# An antibody Fv against a Kingella gp18 domain protein

The target is the cyanophage baseplate Pam3 plug gp18 domain-containing protein from Kingella.

Target sequence: MLALTLADANDFVIEAELDGAEYALHFAWNDENSYWALGLENADGVMQFEGLRICPNVDILAGLRYLDVPQGVLFCDGEPDRMAFVDERAQMIYAGADDVFV

Starting Fv, numbered sequentially along each chain: VH: EVQLVESGGGVVQPGRSLRLSCAASGFTFRIAYMHWVRQAPGKGLEWVAVIRISESRKYYADSVKGRFTISRDNSKSTLYLQMNNLRAEDTAVYYCARVEFSLDESSGYITMFLAYWGQGTLVTVSS VL: QSVLTQPPSVSAAPGQKVTISCSGSSSNSRDFRVSWYQQLPGTAPKLLIYDNNKRPSGIPDRFSGSKSGTSATLGITGLQTGDEADYYCGTWGDDFIDYVFGGGTKLTVL

This is the structural model for those sequences.
């Protein structure tokens, strides 16, 4: 498993190597409805999805694996309120092919 | 193949300190969530502490907050529990445990559970 | 969820069925998800059931789990004398940070 390093901003993009491929993850705080929205670009810079609400402890990529996205499990460990990533009360985690998921 | 071996238990007087170790093998230690769980003689299981991937992600039971510190050394694949200001009620067998995750594909929910346990090490606090 | 309640003991004859309950005091977390642990006399706990009703490899199918709301049940059929043990339920706390055990249930096979 890999814990993603997130920025202290309302909108940001991080680059991550997941299962040997590069992705760009877009995080945007929806202030009106109080949630983080996620978007993902593949290695060619093509947006695969955007505006997906991050909920805690669910398989975020469920139903999206027909797109060019990582095939492991991406999830949020903890409640992702506005300051949760900065305060390390929540963490974005990627579990790849060699990780322990039963 | 997964192995967890606790050590460092013994008999100590109240107010003293001990450090427990848990040597891990057979899995990628640096990414594992690790717990300490204790069991007083003739009593049930009591959760003590957790450490996750990040060192800032460590949490404690109320009964041990401020006295116990969980830590890990990923280069040695070893989990630690530093126990300070020991009390008689800390007398217990101490287990380390490794978390596994489950994905329920129908709901998409992820949960954690204590899949592997060490044999335990006994700490006795008596005057 | 800060407390899980189990009966202190249950008993049944060899070959019979027994159930062990585990009740939470709250269901305000996303979903109540329970694991069951078996502790044979003089040994470390062992995972018996995870995610309410799933068996790890090597656990016979006479052990089963179920859940309704904030109440979980471990079922054991075809009881054997080797099933005498303490049984604990466990789950995440309400904040998904800490782990909580039930008080344990001592199973006697008479």
């Amino acid at each position: 498993m890999l814990a993603l390093t997130l920025a202290d901003a309302n909108d940001f993009v991080i680059e991550a190597e997941l299962d040997g491929a590069e992705y760009a993850l877009h995080f945007a705080w929806n202030d009106e409805n109080s949630y983080w929205a996620l978007g993902l670009e593949n290695a060619d810079g093509v947006m695969q999805f955007e505006g997906l609400r991050i909920c805690p402890n669910v398989d975020i990529l469920a139903g999206l694996r027909y797109l060019d996205v990582p095939q492991g499990v991406l999830f949020c460990d903890g409640e992702p309120d506005r300051m949760a990533f900065v305060d390390e009360r929540a963490q974005m985690i990627y579990a790849g092919a060699d990780d322990v998921f039963v | 193949e997964v192995q967890l071996v606790e050590s460092g238990g013994g008999v100590v007087q109240p107010g003293r300190s001990l450090r427990l170790s848990c040597a891990a093998s057979g899995f990628t230690f640096r990414i594992a969530y690790m717990h300490w769980v204790r069991q007083a003689p003739g009593k049930g299981l009591e959760w003590v502490a957790v450490i996750r991937i990040s060192e800032s992600r460590k949490y404690y039971a109320d009964s041990v907050k401020g006295r116990f510190t969980i830590s890990r050394d990923n280069s040695k694949s070893t989990l630690y529990l530093q126990m300070n200001n020991l009390r008689a009620e800390d007398t217990a067998v101490y287990y380390c445990a490794r978390v596994e995750f489950s994905l329920d594909e129908s709901s998409g929910y992820i949960t954690m559970f204590l899949a592997y346990w060490g044999q335990g090490t006994l700490v006795t606090v008596s005057s | 969820q800060s407390v899980l309640t189990q009966p202190p003991s249950v008993s049944a004859a060899p070959g019979q069925k027994v159930t062990i309950s585990c009740s939470g005091s709250s269901s305000n977390s996303r979903d109540f998800r329970v694991s069951w642990y078996q502790q044979l006399p003089g040994t470390a706990p062992k995972l018996l059931i995870y995610d309410n009703n799933k068996r790890p490899s090597g656990i016979p199918d006479r052990f089963s789990g179920s859940k309704s709301g904030t109440s979980a049940t471990l079922g054991i059929t075809g009881l054997q004398t080797g099933d005498e043990a303490d049984y604990y339920c466990g789950t995440w706390g309400d904040d998904f940070i800490d782990y909580v055990f039930g008080g344990g249930t001592k199973l006697t096979v008479l």

Every structure and binding verdict here comes from computation rather than experiment.

## The rim and the surface around target Asp77

Trial 1 combines heavy Ala115Arg with light Pro56Leu. Between this variant and the parent sequence, meaning the best design so far, neither is predicted to bind better. Both original residues lack a stable target contact, and afterwards only the arginine grazes target Val102. Neither change is kept.

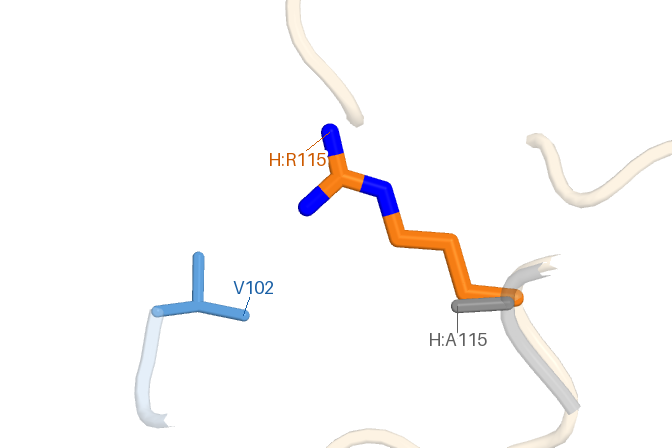
Heavy Ala115Arg beside target Val102, with the old side chain gray, the new one orange and the target blue. Each close-up shows one of several predicted models, with close polar atoms joined by dashes; the text follows the consensus of the predictions, so the two can differ.

Once trial 2 introduces heavy Arg57Met and light Trp92Arg, the Fv becomes a tighter predicted binder. Heavy Arg57 gives up a salt bridge to target Asp77 and hydrogen bonds to the backbone of target Glu88 and Arg89, while methionine lies against target Glu88 and Gln91. Light Trp92 only rests on target Asn57, whereas arginine hydrogen-bonds to it and pairs with target Asp77. The light chain thus takes over the salt bridge, which may make its loss from the heavy chain affordable. Both changes enter the parent sequence.

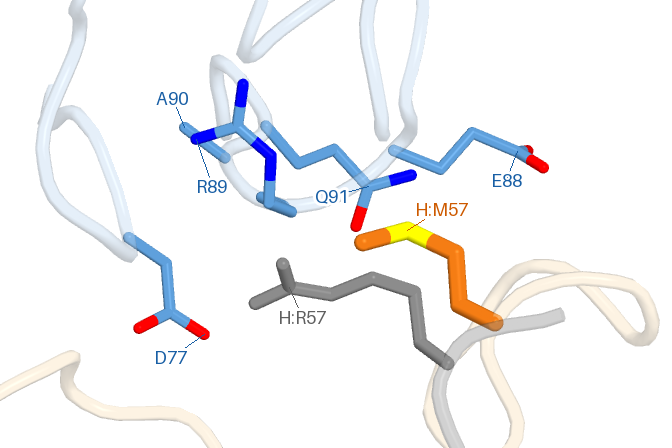
Heavy Arg57Met with target Asp77, Glu88, Arg89 and Gln91.

Trial 3 makes heavy Ile53Asn/Tyr59Glu/Tyr109Lys and light Asp95Tyr. Computationally, it binds far less favorably than the parent sequence. Heavy Asn53 trades packing on target Met1 for a hydrogen bond to target Gln91, and heavy Glu59 loses the tyrosine's bond to the backbone of target Glu88. Heavy Lys109 only skims target Asn57 and Val58, where the ring had packed, and light 95 stays out of contact. Lost packing plausibly contributes, and the changes are discarded.

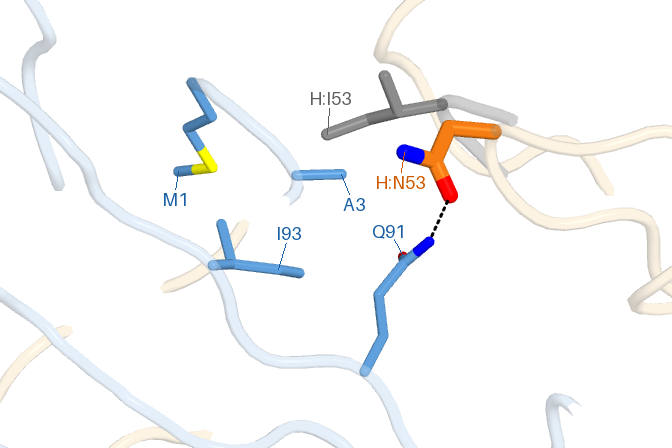
Heavy Ile53Asn with target Met1, Ala3, Gln91 and Ile93.

Trial 4 is heavy Arg52Tyr/Ile53Pro/Ile110Pro/Phe113Asp, and the predicted verdict is a severely impaired binder. The variant cannot be placed reliably on the target, so only the old contacts offer clues. Tyrosine lacks the charge that pairs heavy Arg52 with target Asp77. Proline restricts the backbone and has no amide hydrogen, so it may disrupt the main-chain bond between heavy Ile110 and target Asn57.

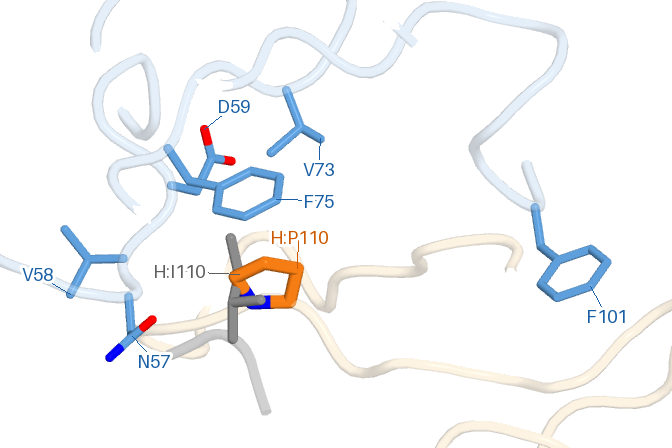
Heavy Ile110Pro with target Asn57, Val58, Phe75 and Phe101.

## The light chain contacts

Trial 5 sets light Arg92Lys/Asp95Ile against the parent sequence, and the parent is the better predicted binder. Lysine keeps the salt bridge to target Asp77 but loses the hydrogen bond to target Asn57, while isoleucine just reaches target Arg89. Arginine's broad guanidinium group may serve both partners more easily than a single amine can.

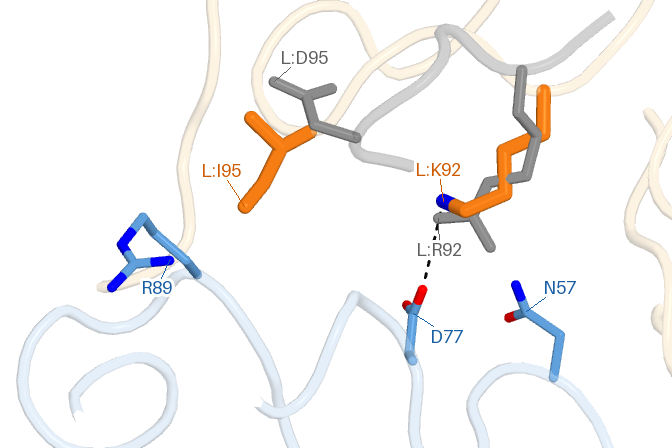
Light Arg92Lys/Asp95Ile with target Asn57, Asp77 and Arg89.

With light Tyr50Leu/Arg92Gly in trial 6, predicted binding weakens. Leucine preserves the tyrosine's contact with target Val102, but glycine abandons both target Asn57 and Asp77. Together with trial 5, this suggests that light Arg92 matters, although neither trial changes it alone. The arginine stays.

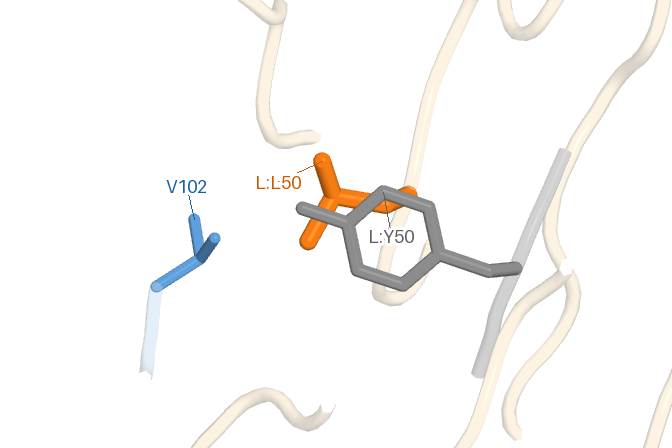
Light Tyr50Leu beside target Val102.

## The heavy loops at target Asp77 and Gln91

Trial 7 makes the single change heavy Arg52Lys, and its computed binding compares favorably with the parent sequence. Lysine retains the salt bridge to target Asp77 and adds a hydrogen bond to target Gln91, which heavy Ser54 releases. Heavy Met112 also settles against target Asp77. The smaller cationic group appears to fit better between these polar partners, and it is carried forward.

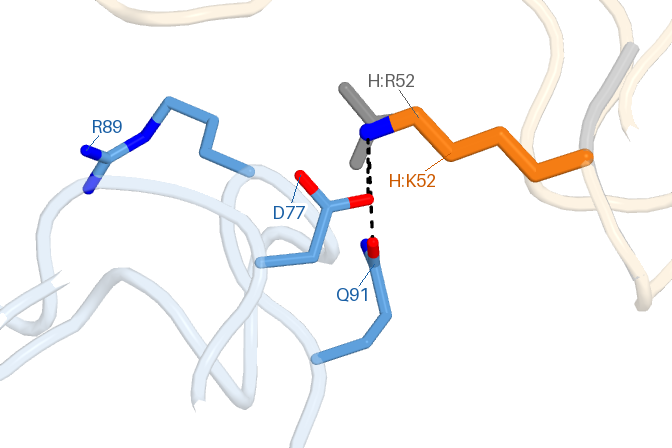
Heavy Arg52Lys with target Asp77, Arg89 and Gln91.

For trial 8, heavy Ile31Gln/Lys52Phe/Phe101Leu/Ser102Gly, the modelled verdict is a greatly impaired binder. Heavy Phe52 makes neither of the lysine's polar contacts. Heavy Leu101 still packs against target Phe75 but no longer against target Met1 or Phe101, and its backbone bond shifts from target Val102 to Phe101. Heavy Gly102 loses a faint contact. A new backbone bond from heavy Gln31 to target Met1 apparently cannot compensate.

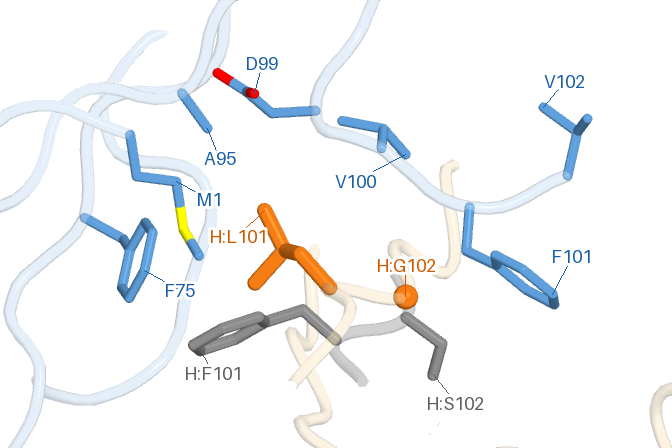
Heavy Phe101Leu/Ser102Gly with target Met1, Phe75, Phe101 and Val102.

Trial 9 makes heavy Lys52Gln/Ile53Met/Leu103Tyr/Tyr109Asn. Of the variant and the parent sequence, the parent is predicted to bind far better. Heavy Gln52 keeps the bond to target Gln91 but cannot form the salt bridge, and heavy Asn109 loosens the contact with target Asn57. Heavy Met53 gains target Ile93 and heavy Tyr103 bonds to target Asp59, but these additions seem to count for less than the lost charge and ring.

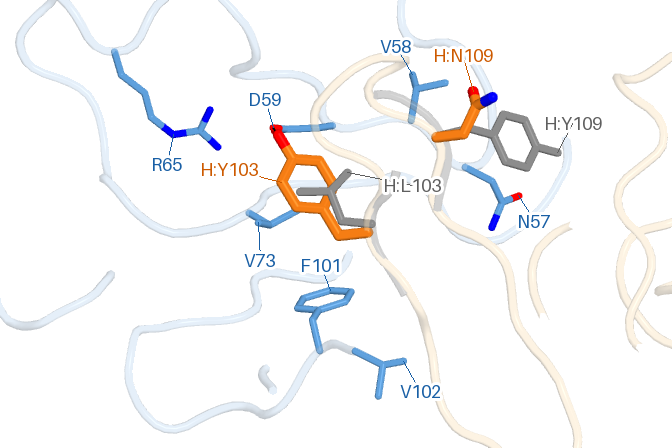
Heavy Leu103Tyr/Tyr109Asn with target Asn57, Val58, Asp59 and Phe101.

Once heavy Tyr33Asn is introduced in trial 10, the Fv becomes a much weaker predicted binder. Tyrosine both lies against target Asp77 and hydrogen-bonds to it, whereas asparagine scarcely reaches it. Heavy Met112 loses its packing there too. Asparagine can also donate hydrogen bonds, so the tyrosine's reach and surface are probably what is missing.

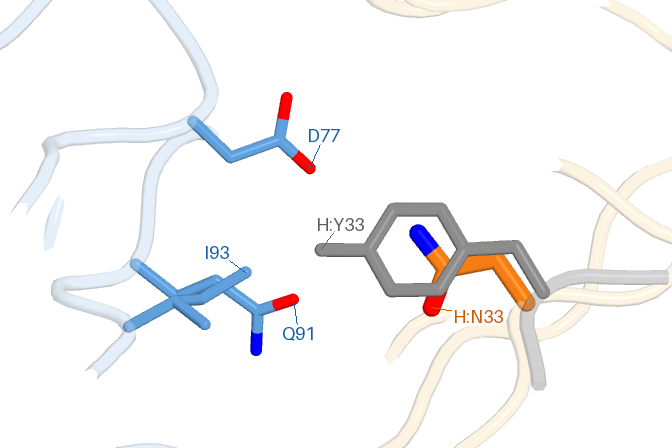
Heavy Tyr33Asn with target Asp77, Gln91 and Ile93.

## The target's chain ends

Trial 11, heavy Glu100Ala, is computed to bind comparably to the parent sequence, which is retained. Packing against target Val102 fades to a light touch, suggesting that the glutamate contributes little on balance.

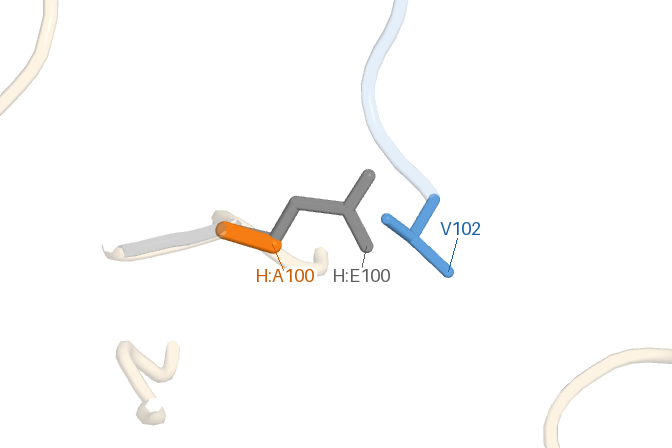
Heavy Glu100Ala beside target Val102.

Trial 12 is heavy Ile53Leu/Glu100Gln/Glu105Tyr/Met112Gln, and the predicted verdict is an improved binder. Heavy Leu53 extends the packing on target Met1 to Leu2. Heavy Gln112 replaces a nonpolar contact with target Asp77 by a hydrogen bond, plausibly a better match for a carboxylate. Heavy Gln100 stays against target Val102, heavy 105 remains out of contact, and heavy Leu103 gains a backbone bond to target Val102. No single change can take the credit, and all four join the parent sequence.

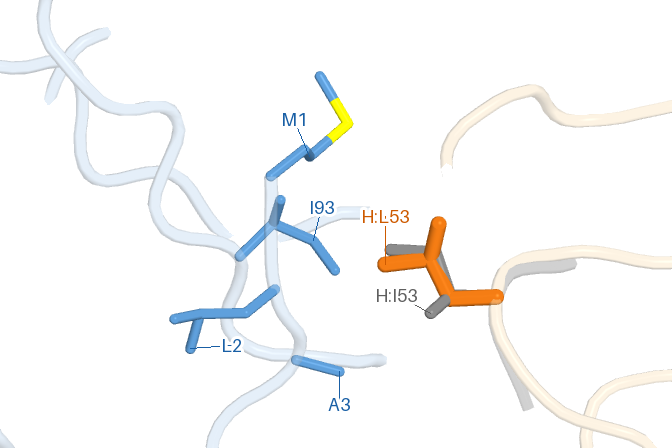
Heavy Ile53Leu with target Met1, Leu2, Ala3 and Ile93.

Trial 13 combines heavy Leu53Val/Ser102Ile/Ile110His with light Asp95Lys. The parent sequence is by far the better predicted binder, and the variant yields no trustworthy complex. In the parent, heavy Ile110 sits against target Val58, Phe75 and Phe101, a nonpolar patch that may suit histidine poorly. Isoleucine at heavy 102 also lacks the hydroxyl that bonds to the backbone of target Val102.

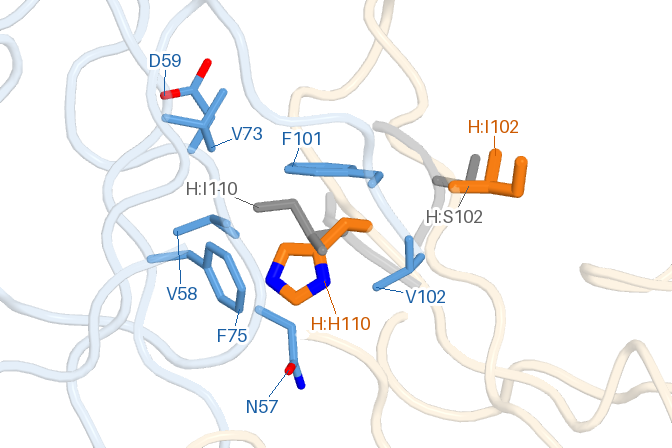
Heavy Ser102Ile/Ile110His with target Val58, Phe75, Phe101 and Val102.

With heavy Phe101Leu/Ser102Lys/Gln112Leu and light Arg30Leu in trial 14, modelled binding becomes much weaker. Heavy 101 loses target Phe75, and heavy 101 and 102 both lose their hydrogen bonds to target Val102. Heavy Leu112 cannot bond to target Asp77, and light 30 no longer brushes target Pro56. The cost is probably shared between the aromatic patch and the polar contacts.

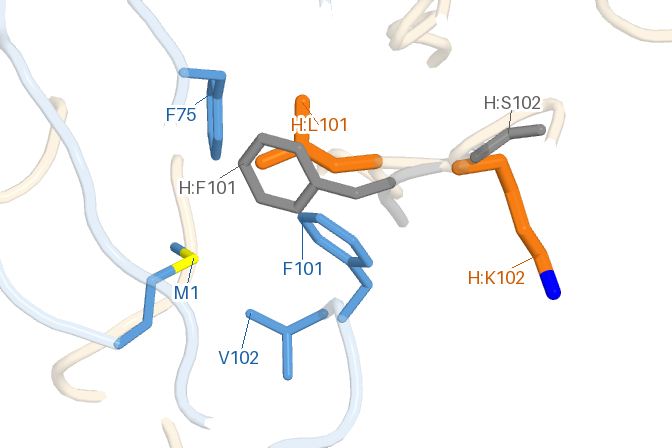
Heavy Phe101Leu/Ser102Lys with target Met1, Phe75, Phe101 and Val102.

## The packing surfaces of CDR-L3 and CDR-H3

Trial 15 makes light Phe96Tyr, and computationally it binds about as well as the parent sequence. Either ring covers target Pro56, Gly78 and Glu79, and the added hydroxyl finds no new partner on the target. Phenylalanine stays.

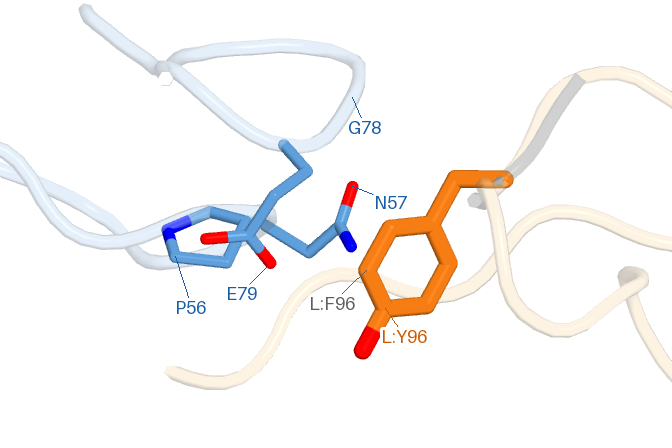
Light Phe96Tyr with target Pro56, Gly78 and Glu79.

For trial 16, heavy Phe101Tyr/Leu103Val, the computed verdict is an impaired binder. Tyrosine keeps the phenylalanine's contacts and adds packing and a backbone bond with target Val100. Valine still meets target Phe101 but loses the backbone bond to target Val102. With gains as well as losses, the contacts do not clearly explain the result.

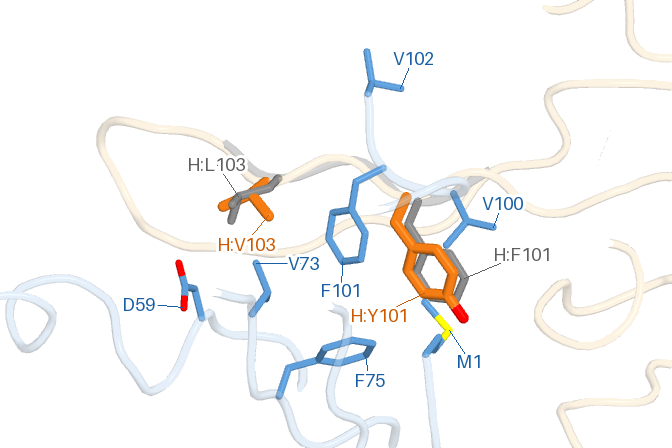
Heavy Phe101Tyr/Leu103Val with target Met1, Phe75, Val100, Phe101 and Val102.

Trial 17 compares heavy Tyr59His/Phe101Ser/Ser102Ala/Gly108Met with the parent sequence, and the parent is expected to bind better. Heavy His59 drops a hydrogen bond to target Gln91, heavy Ser101 gives up target Met1 and Phe75, and heavy Ala102 loses the bond to target Val102. Heavy Met108 keeps its backbone bond to target Asp59 and adds packing on target Ala62, seemingly too little in return.

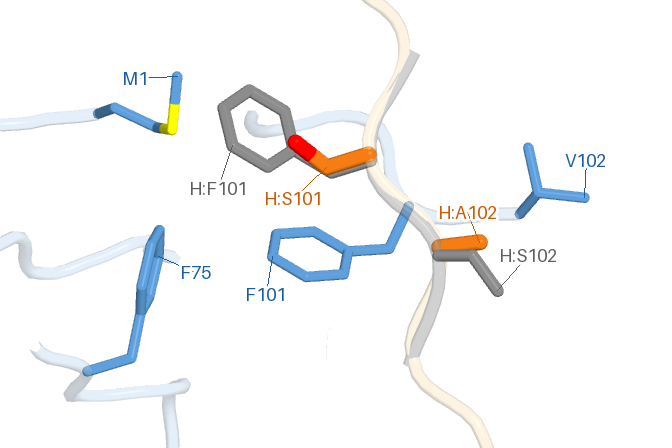
Heavy Phe101Ser/Ser102Ala with target Met1, Phe75, Phe101 and Val102.

Once trial 18 introduces heavy Tyr33Arg/Ile110Trp and light Arg30Lys/Phe96Ser, predicted binding is far weaker, and no dependable binding geometry emerges. The changes remove the tyrosine at target Asp77 and the ring over target Pro56, and tryptophan may crowd the patch around target Phe75. Their separate effects are unknown.

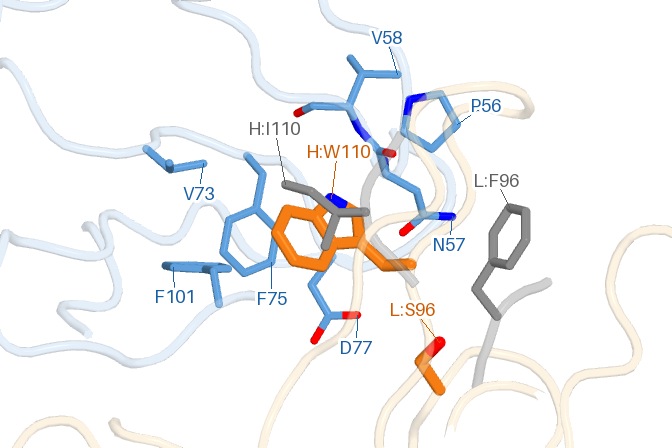
Heavy Ile110Trp and light Phe96Ser with target Pro56, Val58, Phe75 and Phe101.

## The whole interface

The best design is that of trial 12, which is predicted to bind far better than the starting Fv and has a confidently modelled interface. It carries heavy Arg52Lys/Ile53Leu/Arg57Met/Glu100Gln/Glu105Tyr/Met112Gln and light Trp92Arg.

Final Fv: VH: EVQLVESGGGVVQPGRSLRLSCAASGFTFRIAYMHWVRQAPGKGLEWVAVIKLSESMKYYADSVKGRFTISRDNSKSTLYLQMNNLRAEDTAVYYCARVQFSLDYSSGYITQFLAYWGQGTLVTVSS VL: QSVLTQPPSVSAAPGQKVTISCSGSSSNSRDFRVSWYQQLPGTAPKLLIYDNNKRPSGIPDRFSGSKSGTSATLGITGLQTGDEADYYCGTRGDDFIDYVFGGGTKLTVL

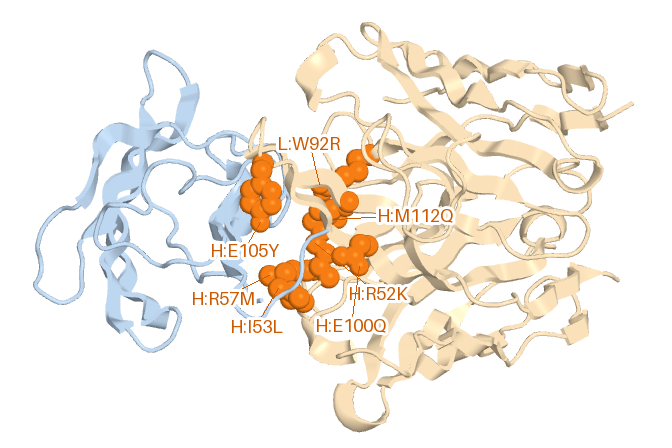
The final complex, with the target pale blue, the binder pale orange and side chains that differ from the start as orange spheres.

The predictions favor surrounding target Asp77 with positive charges and hydrogen-bond donors. Single changes support tyrosine at heavy 33 and lysine at heavy 52, the latter also reaching target Gln91. Combined changes point to arginine at light 92 and glutamine at heavy 112.

They also favor nonpolar side chains around target Met1, Val58, Phe75 and Phe101, though this evidence comes from grouped changes: leucine at heavy 53, phenylalanine at heavy 101 and isoleucine at heavy 110. Backbone bonds from CDR-H3 to target Asn57, Asp59 and Val102 frame this patch, joined by the hydroxyl of heavy Ser102 and the ring of heavy Tyr109.

Alanine at heavy 100 and tyrosine at light 96 are tolerated without predicted gain. The variants to avoid are those that shorten heavy 33, remove the charge from heavy 52 or light 92, shrink heavy 101, or put proline or an aromatic ring at heavy 110. In these models, extra contacts elsewhere do not make up for losses at the central positions.